# Two Helices on a DUF3830 Family Protein

Our target is a DUF3830 family protein, and the sequence shown may be one domain of it.

Target sequence: MRIIRFTEPGSGLDARCELLDAAAPASCNFLWSLAERNARFDAMHAIWTGPEISVPMPSAALPEGMDQPAIPAENATSYPDTGDIVLAYLAAGSTRGLPPGNFYDIGVFYGPGGRLLMPFGWIQANVCARILPEDLAKAQADCRTIRRNGACTFSIELG

Starting binder, a 64-residue minibinder: GLNLTKKQRKELKEIFEEFQDFSIEIYKPLLENMGKPNKFYRKMRREHHDYKEKFIKKVKKVLQ

Every structure and every effect on binding described here comes out of a computer model; none of it has been measured at the bench.

## Helix 1 and the target's hydrophobic strands

If you make L31A in this binder, binding to the target is predicted to go down, and by a lot. Leu31 sits on helix 1, where it packs against the target's Pro56, Pro99 and Phe103. With alanine there, the model no longer places the binder with confidence, so there are no new contacts to read. The likely reason is size: alanine is too small to fill leucine's space among those hydrophobic residues. The running best is still the starting design.

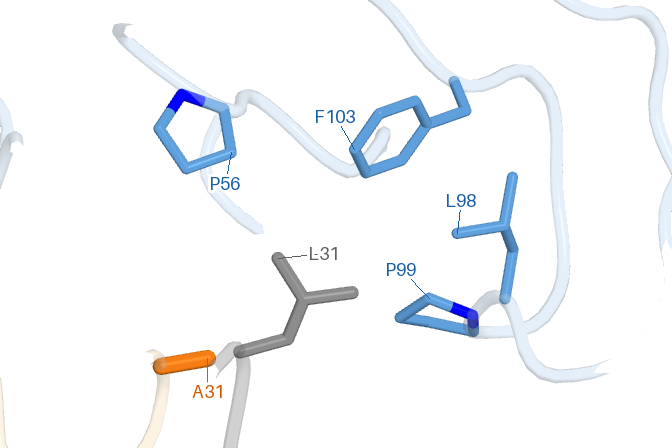
L31A in close-up, with the old side chain in gray, the new one in orange, and the target's Pro56, Leu98, Pro99 and Phe103 in blue. Only one of the repeated predictions is pictured each time, with dashes for its possible hydrogen bonds; the text goes by what most predictions agree on, which may be fewer bonds.

Next come four edits together: I26V and Y27W on helix 1, Y41F and R45H on helix 2. This variant is predicted to bind far less strongly. Before the change, Ile26 packs on the target's Trp48, and Tyr27 lies against Met44, Trp48, Pro119 and Phe120. Tyr41 packs around Ile47 and hydrogen-bonds to the backbone of His45, while Arg45 packs on Ile47. Again the model finds no pose it trusts. Phenylalanine has no hydroxyl with which to keep Tyr41's hydrogen bond, which may contribute, but the four edits can't be separated. The running best stays.

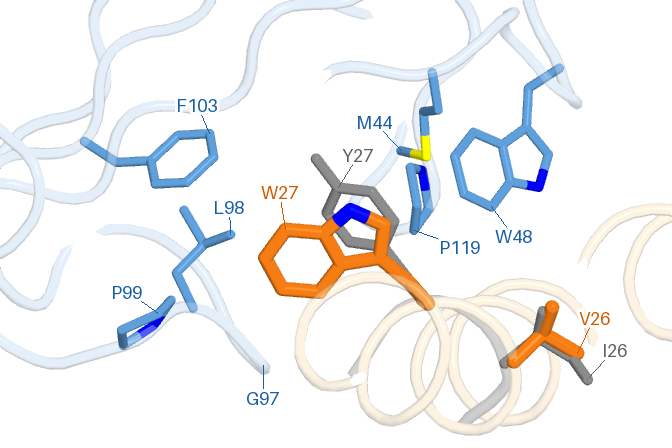
Y27W and I26V beside the target's Met44, Trp48, Gly97, Leu98, Pro99, Phe103 and Pro119.

Now take I24H, M34W, N38L and R45W. Under these four edits, predicted affinity for the target goes down sharply. Ile24 had packed on the target's Arg96, Pro119 and Phe120, and Met34, near the end of helix 1, on Asp42, Ala43, Met44 and Pro56. At the start of helix 2, Asn38 had hydrogen-bonded to the backbone of Asn149 and Ala151. The new pose is too uncertain to interpret. Leucine can't make Asn38's side-chain hydrogen bonds, and tryptophan is much bulkier than methionine; either could hurt, and nothing here says which does. The running best is unchanged.

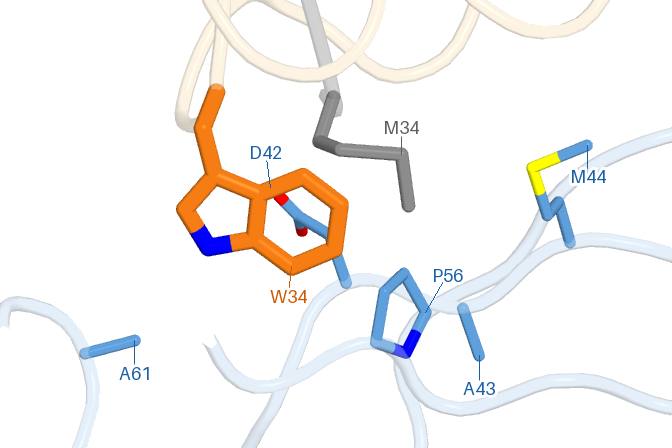
M34W beside the target's Asp42, Ala43, Met44, Pro56 and Ala61.

## Helix 2 beside Ile47

If you make Y41R in this binder, binding to the target is predicted to go down. This is a single edit, so the result belongs to it. Tyr41 packs on the target's Met44, His45, Ile47 and Gly150 and hydrogen-bonds to the backbone of His45. Arginine keeps only Gly150 from that set and adds Ala151. Tyr27 also picks up Met118, which evidently doesn't make up the difference. My inference is that a charged, flexible side chain is a poor substitute for an aromatic ring here. We keep the running best.

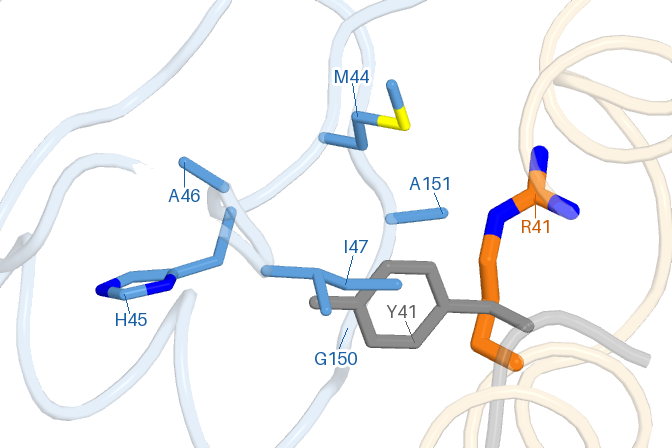
Y41R beside the target's Met44, His45, Ala46, Ile47, Gly150 and Ala151.

One turn further along helix 2, the edit is R45M. This variant is predicted to bind less strongly. Yet Arg45 packs on the target's Ile47, and so does the methionine that replaces it. The listed contacts therefore don't explain the drop. Methionine does give up arginine's positive charge, and that may matter, but it's only a guess. The running best stands.

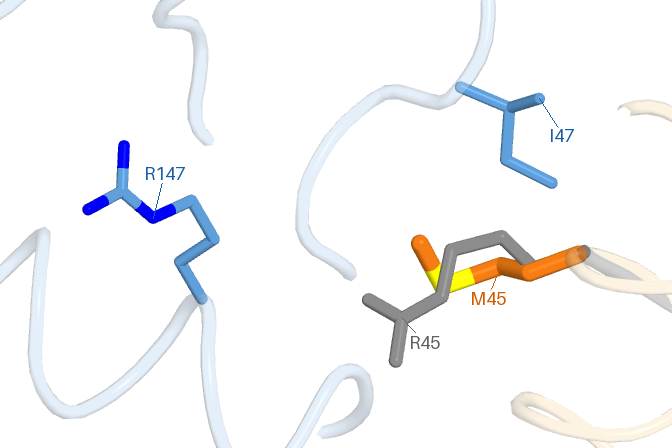
R45M beside the target's Ile47 and Arg147.

## From the binder's loop to the target's Phe120

Under P37G, predicted affinity for the target goes up. Pro37 is in the loop joining the two helices and has no steady contact with the target. Glycine there makes only a slight contact with Ala151. Elsewhere Tyr27 gains Met118, while Asn38 loses its hydrogen bond to the backbone of Asn149. Those small shifts don't fully account for the gain. Glycine is more flexible than proline, so the loop may settle more easily. P37G is carried forward, and this variant is the new running best.

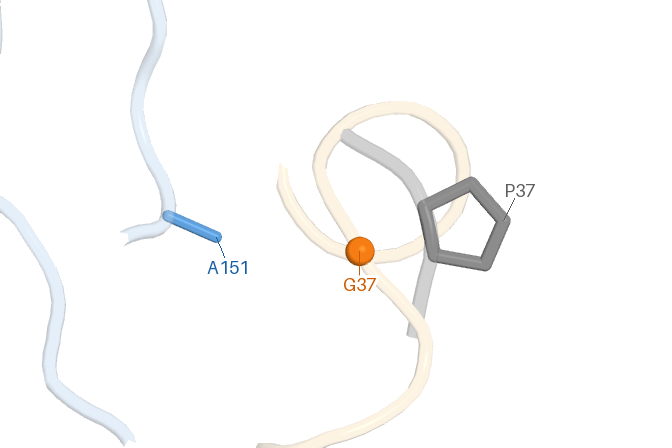
P37G beside the target's Ala151.

If you make I24E in this binder, binding to the target is predicted to go down. Ile24 is on helix 1, packed on Arg96, Pro119 and Phe120 of the target. Glutamate forms a salt bridge with Arg96, which sounds like a bargain, but it gives up both Pro119 and Phe120. The inference is that a charged side chain suits those two hydrophobic neighbors badly, and that the salt bridge doesn't cover the cost. The running best keeps Ile24.

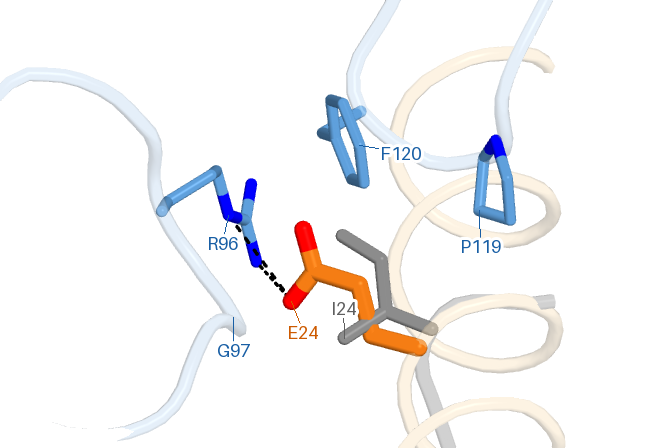
I24E beside the target's Arg96, Gly97, Pro119 and Phe120.

Three edits come next: Y27V on helix 1, G37Q in the loop and R42S on helix 2. The variant is predicted to bind far less strongly. In the running best, Tyr27 touches a broad hydrophobic patch of the target: Met44, Trp48, Leu98, Met118, Pro119 and Phe120. Gly37 only grazes Ala151, and Arg42 hydrogen-bonds to the backbone of Asn149. After the edits the binder has no dependable placement. Valine is much smaller than tyrosine and has no ring, so it could leave much of that patch uncovered, though the blame can't be assigned within the trio. The running best remains.

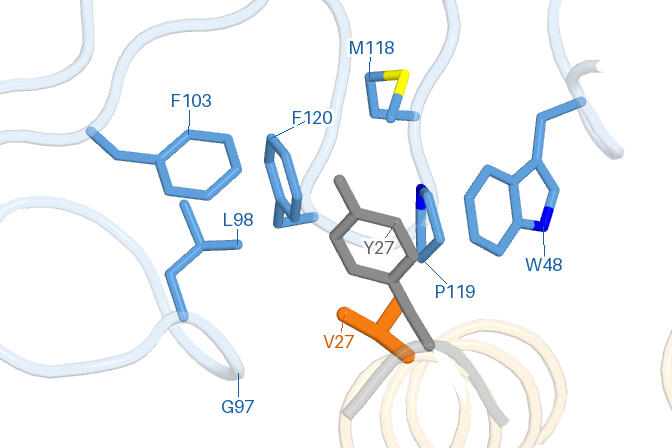
Y27V beside the target's Trp48, Gly97, Leu98, Phe103, Met118, Pro119 and Phe120.

Under Q20F, Y27F and R42A, predicted affinity for the target goes down. Gln20, on helix 1, has only light contact with the target around Arg96 and Phe120; phenylalanine packs on Leu117 and Pro119 instead. Phe27 keeps most of tyrosine's neighbors but loses Met44. Ala42 has no steady contact, so the hydrogen bond to the backbone of Asn149 is gone. That lost bond is one plausible cost, since alanine's side chain can't form one, but the lost Met44 contact is another. The running best doesn't change.

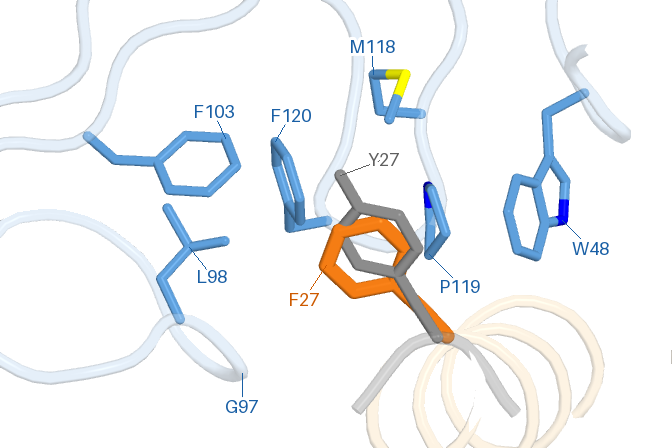
Y27F beside the target's Trp48, Gly97, Leu98, Phe103, Met118, Pro119 and Phe120.

## Both helices, from Trp48 to Asp42

If you make F19Y, K28Q and N38S in this binder, binding to the target is predicted to go up. Phe19, on helix 1, has no steady contact, and Tyr19 only brushes Trp48. Lys28 packs on Gly97; Gln28 does too, and adds a hydrogen bond to that residue's backbone. Ser38 hydrogen-bonds to the backbone of both Asn149 and Ala151, where Asn38 packed on Asn149 but hydrogen-bonded only to Ala151. Ser23 also gains a hydrogen bond to Trp48, while Tyr27 loses Leu98. Small polar side chains seem to suit this exposed backbone, but the gain belongs to the set. All three edits are carried forward in the new running best.

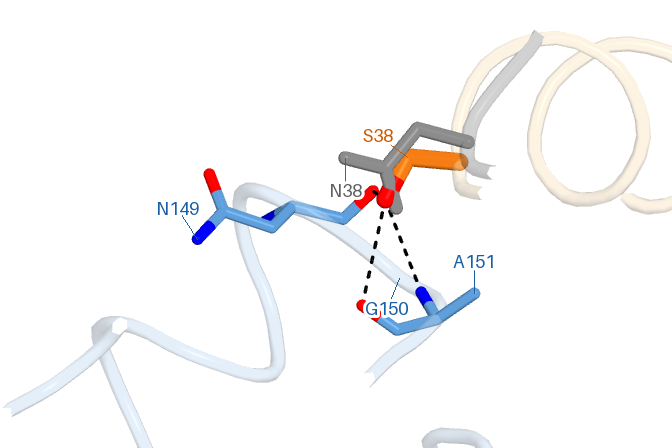
N38S beside the target's Asn149, Gly150 and Ala151.

Now four more: Q20E, P29T and M34L on helix 1, and K52Y on helix 2. This variant is predicted to bind more strongly. Glu20 forms a salt bridge with the target's Arg96, which Gln20 barely met. Leu34 keeps all of Met34's contacts: Asp42, Ala43, Met44 and Pro56. Positions 29 and 52 have no steady contact before or after. Elsewhere Tyr27 regains Leu98 but loses Pro119, and Ser23 loses its hydrogen bond to Trp48. Opposite charges at Arg96 are the clearest change, though no single edit can claim the improvement. All four are carried forward, and this is the running best.

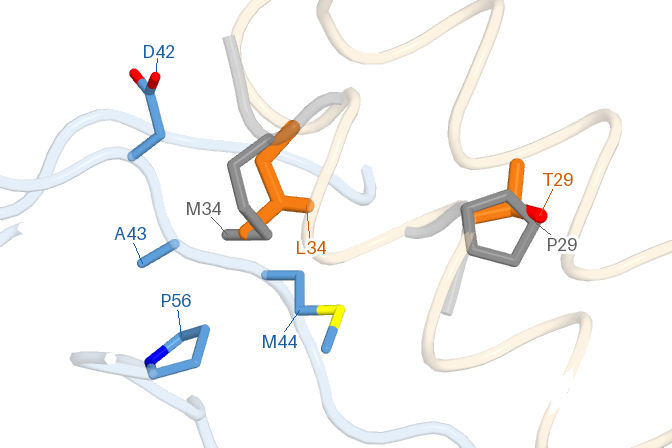
M34L and P29T beside the target's Asp42, Ala43, Met44 and Pro56.

Under E20R, Y27D, L31A and Y41M, predicted affinity for the target falls steeply, and the model loses confidence in where the binder sits. The edits remove the Glu20 salt bridge with Arg96, Tyr27's hydrophobic contacts, Leu31's packing on Pro56, Pro99 and Phe103, and Tyr41's place beside Ile47. We have already seen L31A alone cause a large predicted loss, so it could be enough by itself. Arg20 also puts positive charge near the target's own arginine. The other contributions stay tangled, and the running best holds its place.

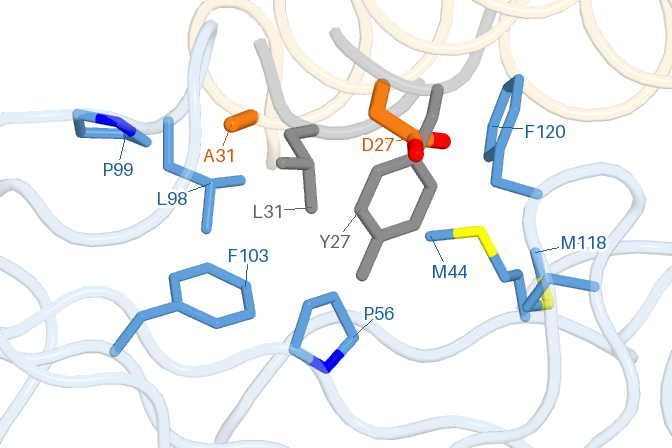
Y27D and L31A beside the target's Met44, Pro56, Leu98, Pro99, Phe103, Met118 and Phe120.

## The Arg96 and Pro119 edge

If you make S23A, I24V and R42E in this binder, binding to the target is predicted to stay put. Ala23 still packs on Trp48 and Pro119. Val24 keeps Pro119 and Phe120 and gives up only Arg96, so a slightly smaller hydrophobic side chain seems acceptable. Glu42 loses the hydrogen bond to the backbone of Asn149, and a few helix 2 contacts fade: Ser38 with Ala151, Tyr41 with Ile47, Arg45 with the backbone of Arg147. Tyr19 gains a hydrogen bond to Trp48, which may offset some of this. With no clear gain, none of it is carried forward.

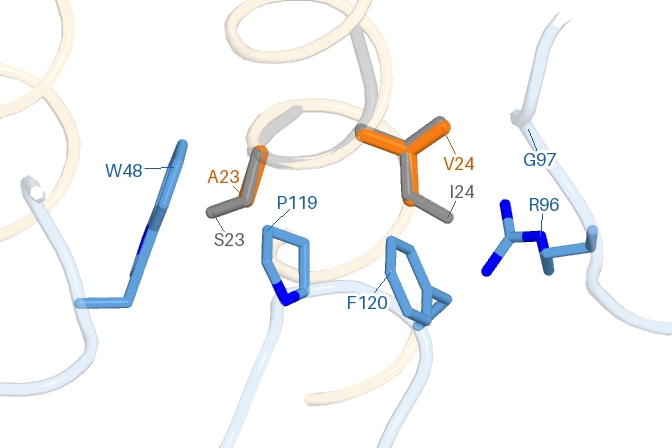
I24V and S23A beside the target's Trp48, Arg96, Gly97, Pro119 and Phe120.

Next, D21F, I24V and L31G on helix 1, with R45K on helix 2. The variant is predicted to bind far less strongly, and its pose can't be trusted. Asp21 had a salt bridge with the target's Arg96, and Arg45 a hydrogen bond to the backbone of Arg147. I24V has just appeared in a variant that held steady, so it is an unlikely culprit. L31G is the stronger suspect, because glycine has even less side chain than the alanine that failed to hold this spot. That is inference, since the set was tried whole. The running best stays.

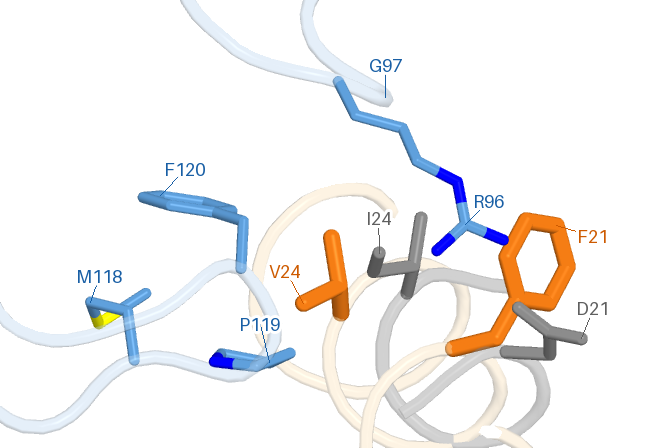
D21F and I24V, the variant laid onto the earlier design's pose, beside the target's Arg96, Gly97, Met118, Pro119 and Phe120.

Under D21I alone, predicted affinity for the target holds steady. Asp21's salt bridge with Arg96 disappears, and isoleucine only grazes that arginine. You might expect a penalty. One possible reason there isn't one is that Glu20, next door, still offers Arg96 a negative charge. The running best keeps Asp21.

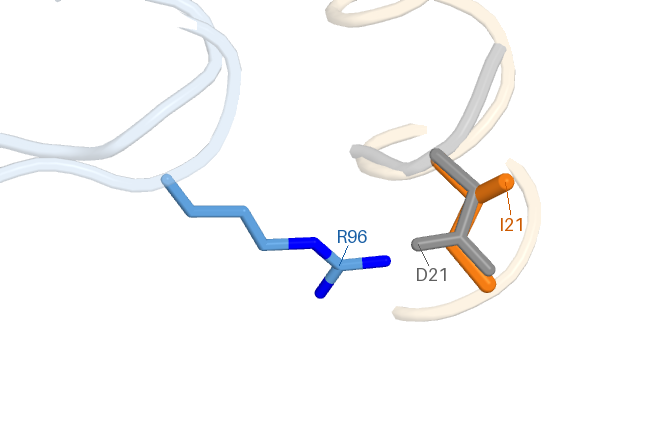
D21I beside the target's Arg96.

## Along helix 1, from Leu31 back to Asp21

If you make Q28T, L30V, L31W and Y41H in this binder, binding to the target is predicted to go down a long way. This time there is a pose to read. Thr28 keeps the hydrogen bond to the backbone of Gly97, and Val30 still packs on Met44. Trp31 touches Pro56, Pro58, Leu98 and Pro99 but loses Phe103. His41 loses His45 packing but keeps a hydrogen bond to its backbone. Tyr27 loses Met44, and Gly35's backbone hydrogen bond to Asp42 goes too. Tryptophan may simply be too large for leucine's place, but so many contacts survive that they don't explain the size of the drop. The running best is untouched.

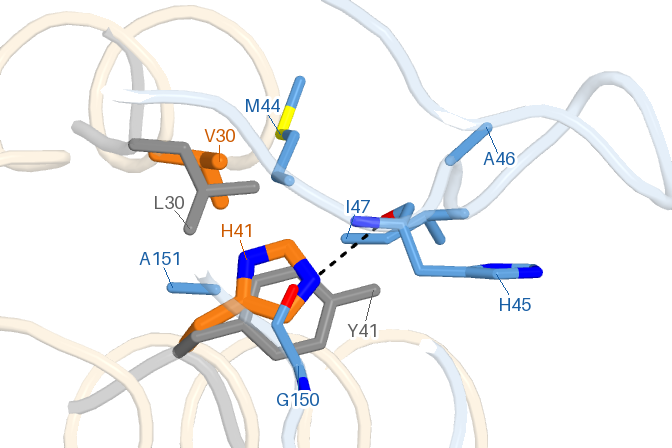
Y41H and L30V beside the target's Met44, His45, Ala46, Ile47, Gly150 and Ala151.

Take E20Q, S23N and E32K on helix 1, with L63I near the end of helix 2. The variant is predicted to bind about as strongly. Gln20 trades the salt bridge with Arg96 for a hydrogen bond to the backbone of Pro119. Asn23 still packs on Trp48 and Pro119 and adds a hydrogen bond to Trp48. Positions 32 and 63 have no steady contact either way. A polar side chain that finds another partner may be why the lost charge costs so little. The running best carries on as it was.

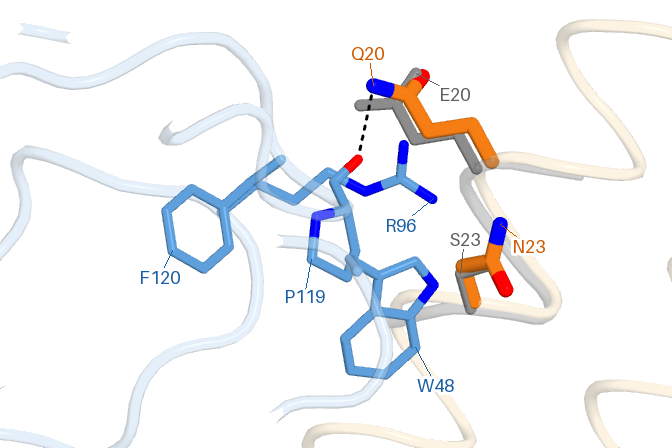
S23N and E20Q beside the target's Trp48, Arg96, Pro119 and Phe120.

Under E20I, S23K and L34I, predicted affinity for the target holds steady. Ile20 has no salt bridge and only skims Pro119. Lys23 still packs on Trp48 and Pro119. Ile34 keeps Asp42, Ala43 and Pro56 but drops Met44, and Gly35's backbone hydrogen bond to Asp42 is lost. Isoleucine is as hydrophobic as leucine and about the same size, which may be why position 34 accepts it. The running best stays.

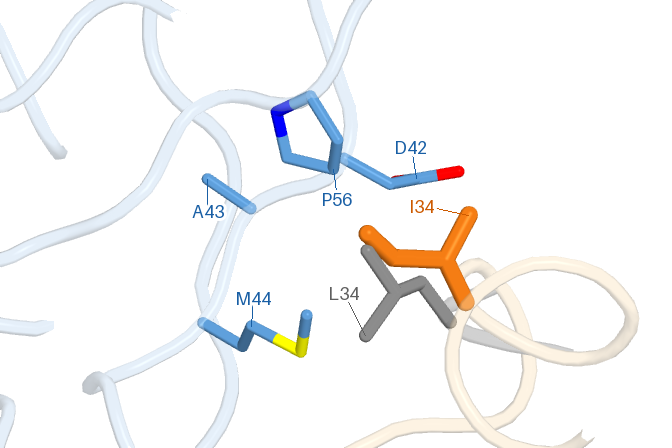
L34I beside the target's Asp42, Ala43, Met44 and Pro56.

If you make D21S in this binder, binding to the target is predicted to stay put. Serine has no steady contact with the target, so the salt bridge from position 21 to Arg96 is simply gone. As with isoleucine here, Glu20's remaining charge may be enough. The running best keeps its aspartate.

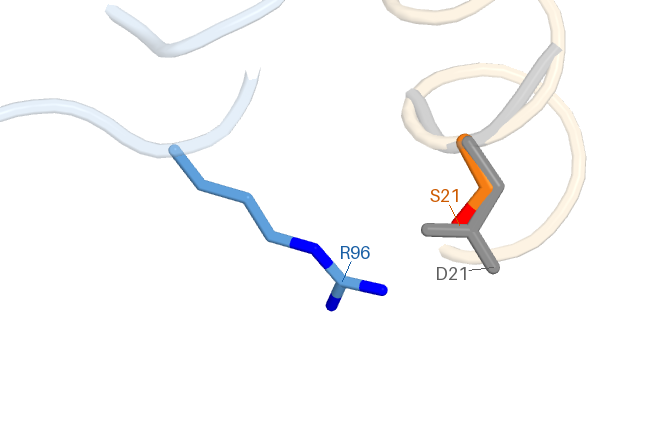
D21S beside the target's Arg96.

## The whole interface

The overall best is the variant that brought in Q20E, P29T, M34L and K52Y, on top of P37G, F19Y, K28Q and N38S. It is predicted to bind far more strongly than the starting design.

Final binder: GLNLTKKQRKELKEIFEEYEDFSIEIYQTLLENLGKGSKFYRKMRREHHDYYEKFIKKVKKVLQ

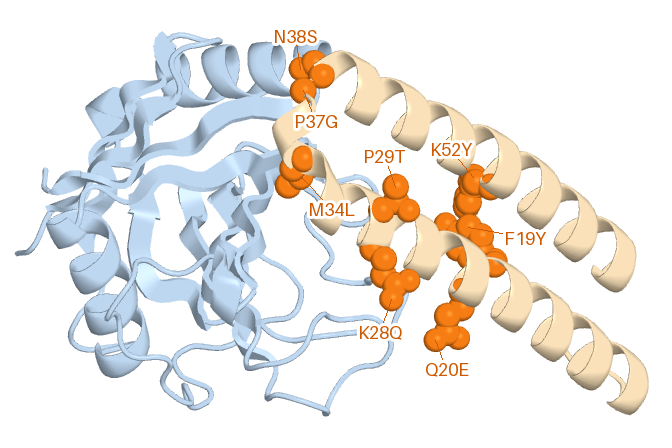
The whole final complex, with the target in pale blue, the binder in pale orange, and the side chains that differ from the start as orange spheres.

So what does this target want from a binder? The predictions favor a hydrophobic core on helix 1. Leucine at position 31 is the firmest lesson: alanine alone carries a large predicted cost, and glycine and tryptophan appear only in variants that also fall far. Position 24 favors a hydrophobic side chain against Pro119 and Phe120; valine passes, glutamate doesn't. Position 34 takes methionine, leucine or isoleucine, while tryptophan is doubtful.

Tyrosine is favored at 41, beside Ile47 and the backbone of His45. Arginine alone weakens predicted binding there, and every other replacement sits in a losing set. Tyrosine at 27 also looks worth keeping, though no edit there was tried alone. Arginine at 45 is favored over methionine for reasons the contacts don't show.

Around Arg96, acids at 20 and 21 are reasonable but not individually essential. Position 23 is forgiving. In the loop, glycine at 37 is favored over proline. Serine at 38 and glutamine at 28, both facing target backbone, arrive in a winning set, so their own shares remain open.

Above all, the predictions warn against shrinking Leu31, putting charge against Pro119 and Phe120, or trading Tyr41's ring for a flexible charged chain.